The starting design was an 80-residue minibinder that laid its second strand along a strand of the target and rested its second helix on the neighboring side chains. The target was a Tat pathway signal sequence domain protein from Ascidiaceihabitans, possibly a single domain of it.

Target sequence: MQPMRHIFCVLTGLAALWGAAGSAGTTKGILMELNAADLVGEACRVTFVVTNQTDTPVDKAIYETVLFSEKGSVLMLTLFDFGALPTGVPRVRQFQVSDTSCSRIGMVLINGANTCTVAGDQNEICGSGLGTSSRIDIELKG

Starting binder: MRSVRLPVDPADDLGVQVNVPADISDDELEELRSFFREGAAYLRERGVLNLRALMLLLRFIMDGSFSLEAFKAEYERAAQ

A model of the two together, with the target as the first chain:
């Protein structure tokens, strides 16, 4: 027995700590989910679901995008135009990647926002706080 | 939409592409390819063929601007 009795604080009162952790929750941003990848002819069609969780509508969002092989080499450099992203509404966007099977793609990197138009001006909202996730074996980072 | 591969280096490893409307005309597609080829050559001759410069070329293409003069002006302005 380690009878240091005050150590046992059994501080099941850790609930208080847990409550504070809850308040450190999410910051609002653009969420980008890699939702599917399907072979279409000789191309891989990638499907994204993008939700603008900010209070600011985006009129045009174009992202610099890099595709990596499963071995980590750069396969492809491109720009993906997600178009307008109204607040609170998920949008589905699809893009083709030529001359590759989907199985050759290991990761998609969102390298930054090339264009982010809000009310006619460039804005930082498309890149700042961007959240990424993937429902498939291809990773999405950014 | 269809993807169009744009060669950067004859040696092949780096892929650059753009997605364009599936009904793009042959003339417009050739204008796009010629613009990219000439823009990449301009950058290569100056020793600045890098990721940021390539993304600017692609941005011009996505905007439908196949003007080499406009690209050069924008690139050189940004380099100051």
């Amino acid at each position: 027995m380690q009878p240091m009795r005050h150590i046992f604080c059994v501080l099941t009162g850790l609930a208080a700590l847990w409550g504070a952790a809850g308040s450190a929750g999410t910051t609002k941003g653009i969420l980008m989910e890699l939702n599917a990848a399907d072979l279409v002819g000789e191309a891989c069609r990638v499907t994204f679901v993008v939700t603008n969780q900010t209070d600011t509508p985006v009129d045009k969002a174009i992202y610099e995008t890099v595709l990596f092989s499963e071995k980590g080499s750069v396969l492809m450099l491109t720009l993906f135009d997600f178009g307008a992203l109204p607040t609170g509404v998920p949008r589905v966007r699809q893009f083709q990647v030529s001359d590759t099977s989907c199985s050759r793609i290991g990761m998609v990197l969102i390298n930054g926002a090339n264009t982010c138009t809000v009310a006619g001006d460039q804005n930082e909202i498309c890149g700042s706080g961007l959240g990424t996730s993937s429902r498939i074996d291809i990773e999405l980072k950014g | 939409m269809r993807s169009v591969r744009l060669p950067v280096d004859p040696a092949d490893d780096l892929g650059v592409q753009v997605n364009v409307p599936a009904d793009i005309s042959d003339d417009e597609l050739e204008e796009l390819r010629s613009f990219f080829r000439e823009g990449a050559a301009y950058l290569r001759e100056r020793g600045v063929l890098n990721l940021r410069a390539l993304m600017l070329l692609l941005r011009f293409i996505m905007d439908g601007s196949f003007s080499l003069e406009a690209f050069k002006a924008e690139y050189e302005r940004a380099a100051q």

Binder G15 and Q17 paired with the backbone of target L75 and L77, while binder L51, M55, L58 and M62 covered target L77 and L79. Nothing was tested in the laboratory, so all structures and effects on binding are a model's predictions. Each candidate was made from the best design so far, called the incumbent.

The first candidate carried Q17T and M55A. Besides pairing with the strand, binder Q17 had touched target M76 and V97 and hydrogen-bonded to T78, Q96 and S98; binder M55 had lain against target E64 and L79. The pair was computed to be unfavorable and was dropped. The candidate could not be placed reliably on the target. Shortening side chains on both strand and helix may have removed too much support.

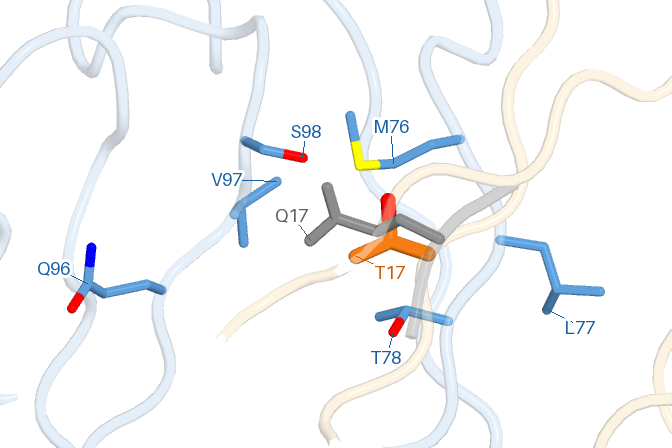
Q17T beside target M76, Q96 and S98, with the old side chain gray, the new one orange and target residues blue. Dashes in these pictures mark polar contacts in a single prediction; the text counts only contacts that most of the models share.

M55F alone replaced the methionine that met target E64 and L79. It was predicted to boost binding and became the incumbent. The phenylalanine kept both neighbors and also reached target L77, although binder N19 lost its hydrogen bond to the target Q96 backbone. A broad aromatic ring probably covered the two leucines better than a slender methionine.

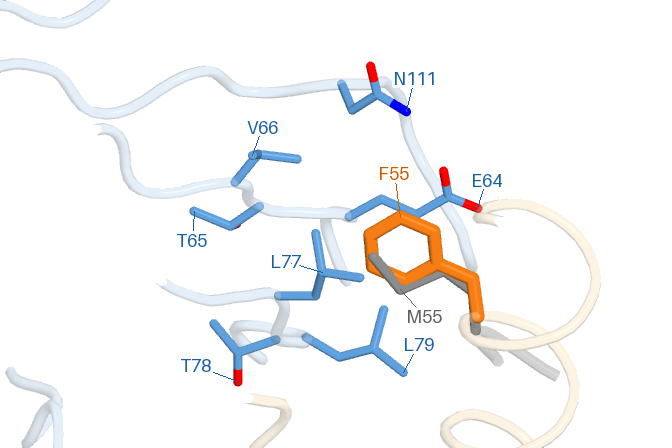
M55F among target E64, L77 and L79.

Next came Q17E, L51Q, L58Y and R59L. Binder Q17 had bonded to target Q96 and S98, and binder L51, L58 and R59 had touched target L77, T78/L79 and N114, respectively. Predicted binding diminished sharply, and the incumbent stood. No dependable bound arrangement emerged, so contacts could not show whether the added acid, the altered helix face or both were responsible.

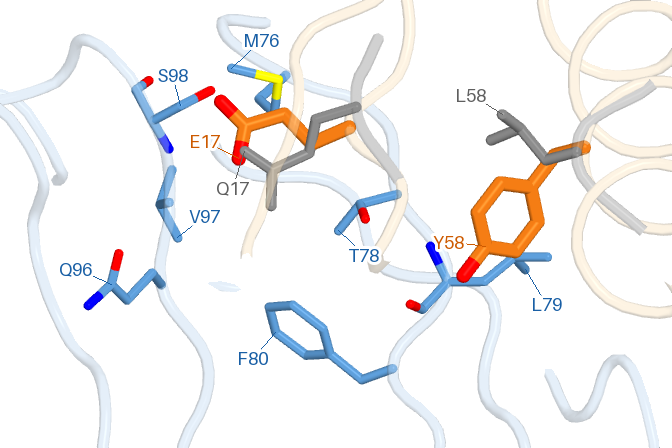
Q17E and L58Y, overlaid on the earlier design's pose, near target T78, L79, Q96 and S98.

Another candidate combined L14Y, Q17M, F55A and M62A. Binder L14 had touched target L77, Q17 had supplied its hydrogen bonds, and binder F55 and M62 had shared target L79. The set was computed to be highly unfavorable and was discarded. Its placement was again uncertain. Methionine cannot reproduce an amide's hydrogen bonds, and the alanines removed much nonpolar surface; either could have contributed.

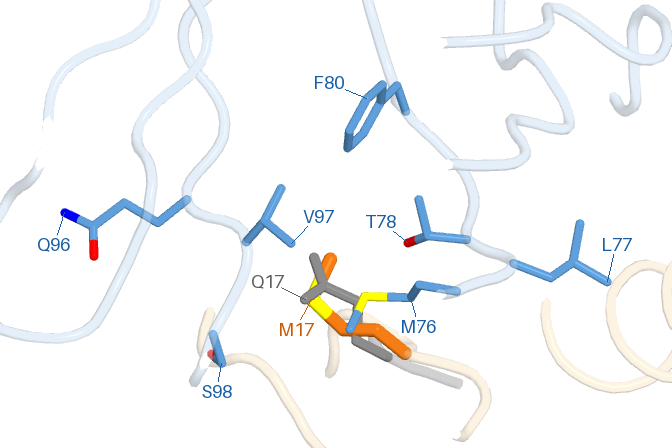
Q17M near target M76, T78, Q96 and S98.

S3P and G15A altered both strands. Binder S3 had touched target Q96 and bonded to the S98 backbone, while G15 had paired with target L75 and L77. Together they were computed to be favorable and were carried forward. Binder P3 rested on target S98, A15 preserved the pairing, and binder R5 gained a bond to the S98 backbone. Both new residues restrict backbone motion and may have steadied the strands, though neither was tested alone.

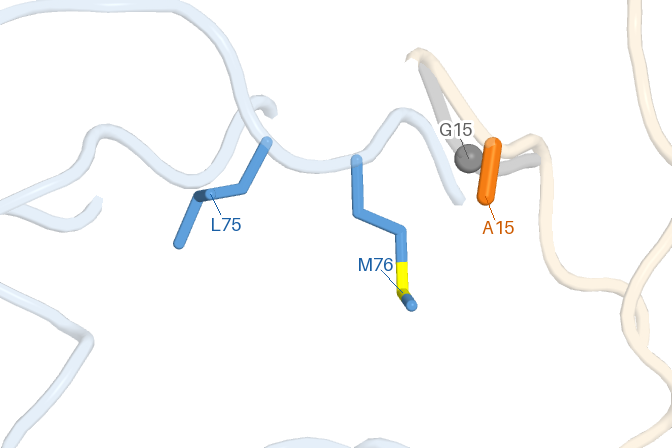
G15A beside target L75 and M76.

P3Y and V18N replaced the proline on target S98 and a valine that only grazed target T78. These mutations were predicted to diminish binding and were not kept. Binder Y3 reached target F95 and Q96, whereas N18 made no lasting contact. Losing proline's rigidity or valine's preference for strands may have outweighed the new packing.

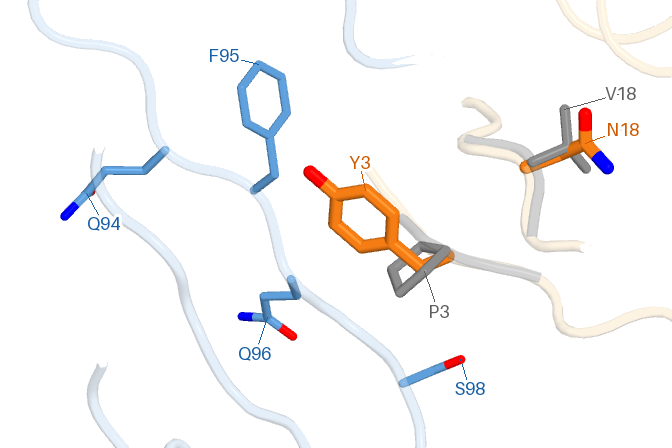
P3Y and V18N with target F95, Q96 and S98.

On the helix, L58A and M62Q changed a leucine touching target T78 and L79 and a methionine touching target I62 and L79. The result was computed to be favorable, making this the incumbent. Both new residues touched only L79, while binder N19 gained hydrogen bonds to target T78 and the L79 backbone, and binder R5 lost its bond. Less bulk at position 58 may have let the strands settle together, but the two mutations were not separated.

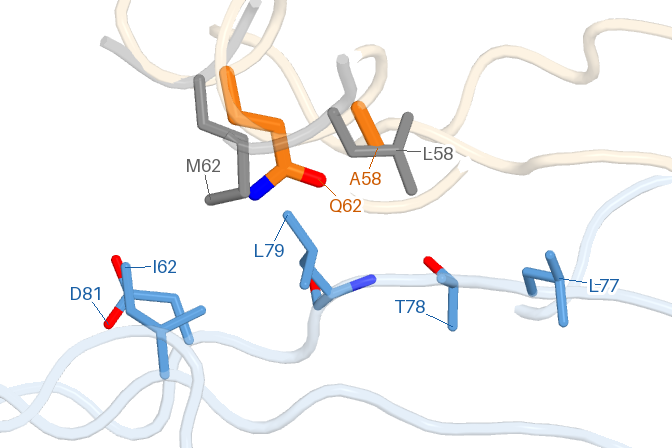
L58A and M62Q near target I62, T78, L79 and D81.

L14Y, Q17D, L51E and R59F were then made together. Binder L14, L51 and R59 had contacted target V74, L77 and N114, respectively, and Q17 had still bonded to target Q96 and S98. The combination was predicted to diminish binding and was set aside. Although the aromatic residues added contacts with target L77 and L79, binder D17 lost the bond to the Q96 backbone and E51 put a charge against L77. Either acid could have been costly.

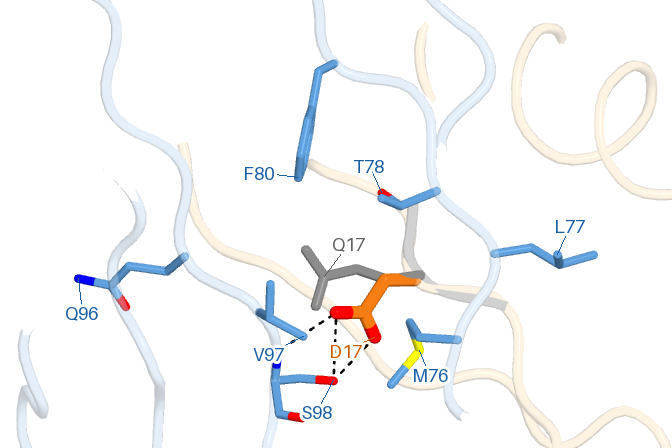
Q17D among target M76, T78, Q96 and S98.

The single mutation Q17E exchanged the amide that bonded to target Q96 and S98 for a similarly sized acid. It was computed to be strongly unfavorable, so glutamine stayed. Binder E17 retained the strand pairing and bonds to S98 but lost the Q96 backbone bond; the P3 contact and N19 bonds of the binder also disappeared. A carboxylate cannot donate a hydrogen bond to a backbone carbonyl and is costly to shield from water, which probably explains the penalty.

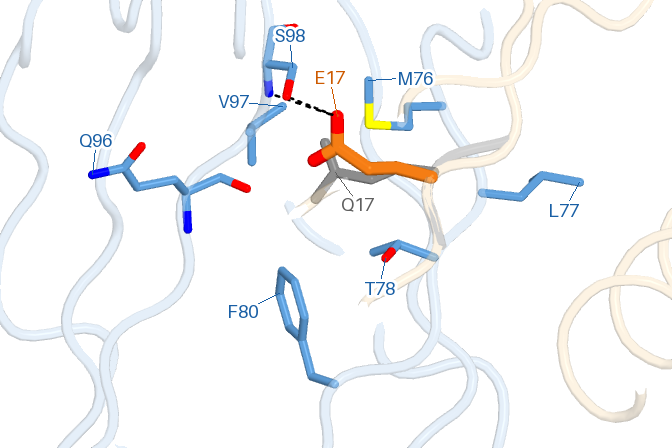
Q17E beside target M76, Q96, V97 and S98.

L14V and Q62M changed binder residues lying on target V74 and L79, respectively. Predicted binding was essentially unchanged, and the incumbent was retained. Valine still met V74, methionine regained target I62, and binder R59 bonded to target N114, while binder N19 lost its bonds. Gains and losses may have balanced, or these contacts may have mattered little.

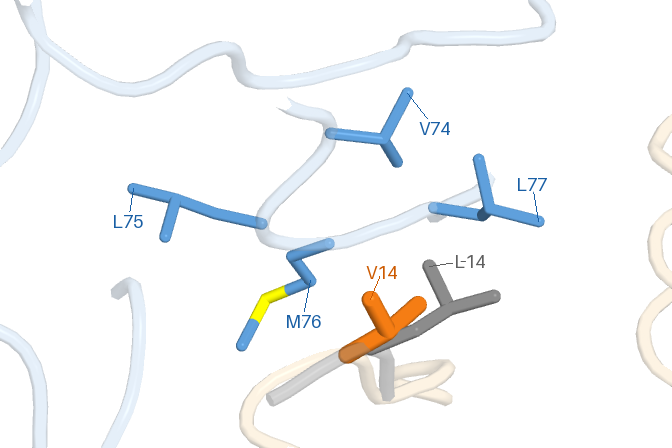
L14V near target V74 and L77.

The following candidate paired L51A, at a leucine resting on target L77, with Y75H, at a third-helix residue without stable target contact. It was predicted to boost binding, and both mutations were adopted. Binder A51 only brushed L77, H75 remained out of contact, and binder V16 no longer leaned on L77. The contacts did not explain the gain.

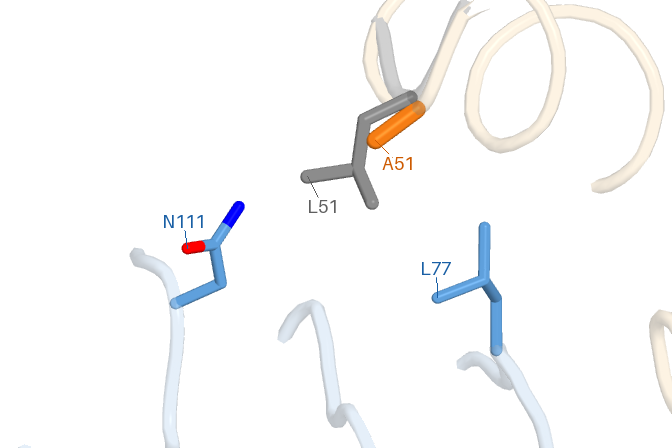
L51A with target L77 and N111.

E30D, R59Y, S65R and K72R came as a group. Of the original residues, only R59 had consistently touched the target, at N114. The group was computed to be favorable and became the incumbent. Binder Y59 lay against target L79, while the other three formed no persistent contacts. Extra cover for L79 was a plausible contributor, but effects of the other mutations could not be excluded.

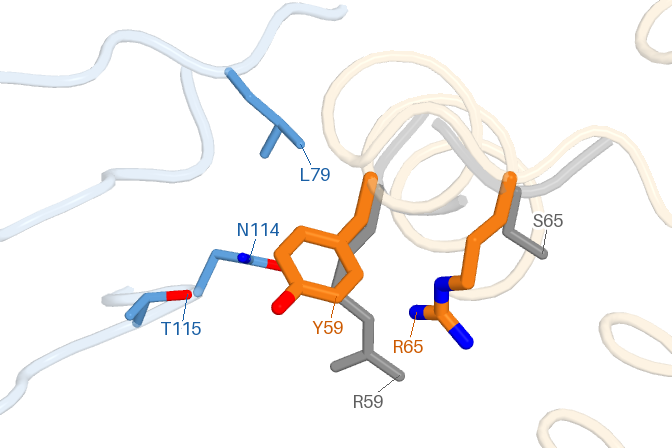
R59Y and S65R with target L79, N114 and T115.

A58G and Q62M altered two binder residues that both touched target L79. Binding was predicted to diminish, and neither was kept. Glycine scarcely reached L79, methionine maintained its contact, and binder N19 lost its bonds. Because Q62M had been tolerated alongside L14V, suspicion fell on glycine, which removes the methyl group and tends to destabilize helices.

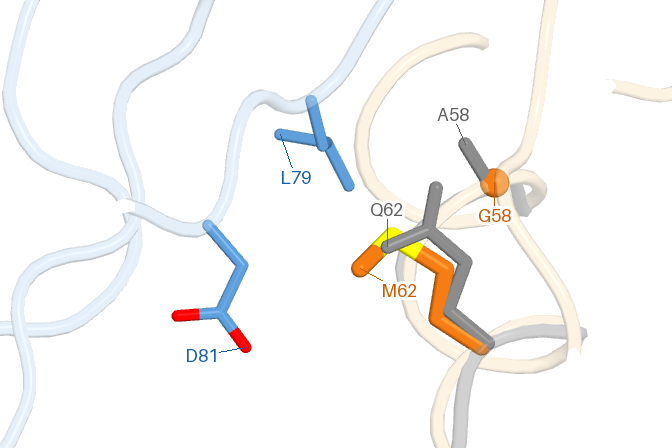
Q62M and A58G beside target L79 and D81.

D12R changed a loop residue with no regular target contact, and the accompanying Y59R replaced the tyrosine on target L79. The pair was computed to be roughly neutral, leaving the incumbent in place. Binder R59 also lay on L79, and binder D13 gained a salt bridge to target R104. Tyrosine therefore seemed dispensable, unless the salt bridge masked its loss.

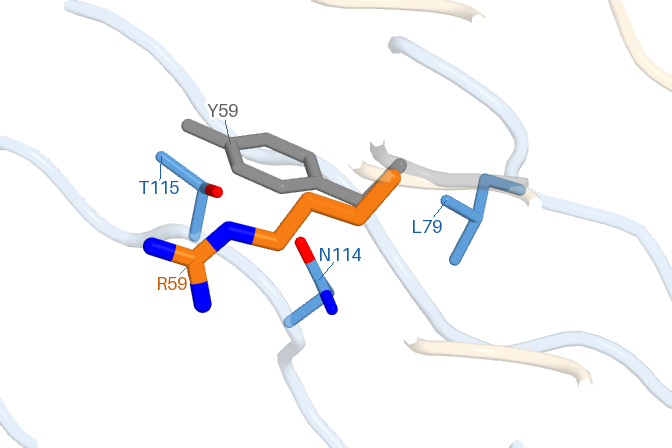
Y59R near target L79, N114 and T115.

R5N, A15M, Q17N and Q62I spanned the interface. Binder R5 had skimmed target M76, S98 and D99, A15 and Q17 had held the strand pairing, with Q17 also bonding to target Q96 and S98, and binder Q62 had touched target L79. This candidate was computed to be unfavorable and was rejected. Binder N5, M15 and I62 engaged target S98, M76 and I62, respectively. However, binder N17 kept the Q96 bond without reaching S98, and N19 lost its bonds to target T78 and L79. The shorter amide may have been unable to span the site.

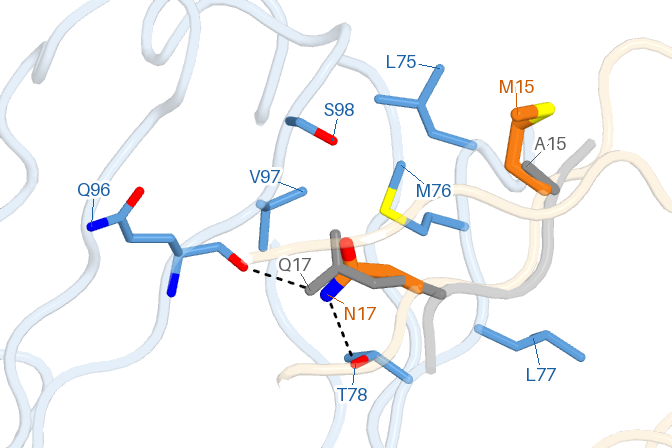
Q17N and A15M among target L75, M76, Q96 and S98.

Q17T was also combined with A58L, changing the glutamine bonded to target Q96 and S98 and the alanine on target L79. The pair was predicted to diminish binding greatly and was not adopted. Threonine preserved the strand pairing but bonded to neither Q96 nor S98. Leucine regained target T78, while binder F55 lost that contact and N19 lost its bonds. The missing glutamine network probably mattered, perhaps compounded by crowding at position 58.

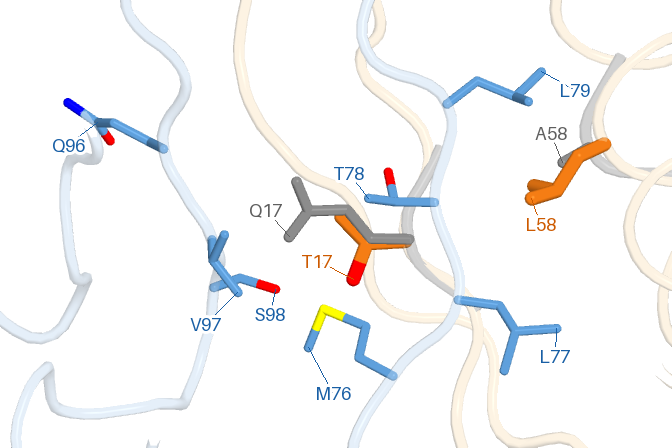
Q17T and A58L with target T78, L79, Q96 and S98.

The best design overall was the incumbent formed when E30D, R59Y, S65R and K72R joined S3P, G15A, L51A, M55F, L58A, M62Q and Y75H. It was computed to be far more favorable than the start, and its interface was predicted with confidence.

Final binder: MRPVRLPVDPADDLAVQVNVPADISDDELDELRSFFREGAAYLRERGVLNARALFLLAYFIQDGRFSLEAFRAEHERAAQ

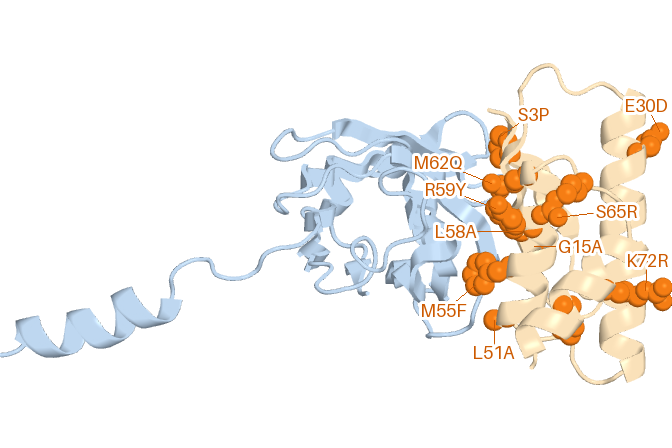
The final complex, with the target pale blue, the binder pale orange and side chains that differ from the start as orange spheres.

The predictions favored a binder that paired with the backbone of target L75 and L77 through positions 15 and 17. At 17 they favored glutamine, a neutral amide long enough to bond to both target Q96 and S98. Every candidate that replaced it fared worse, although only glutamate was tested alone. On the helix, the best-supported choice was phenylalanine at 55, which finally covered target E64 to V66 and L77 to L79.

Around these anchors, the predictions favored binder P3, A15, A51 and A58, all on evidence from combined mutations. Binder L54 added packing on target L77, and N19 added hydrogen bonds that could be lost without a net penalty in one candidate. Positions 14, 59 and 62 appeared more permissive, accepting leucine or valine, tyrosine or arginine, and glutamine or methionine, respectively. The predictions argued most clearly against an acid at 17 and, less directly, against shorter or nonpolar residues there, alanine at 55, and either glycine or a bulky side chain at 58.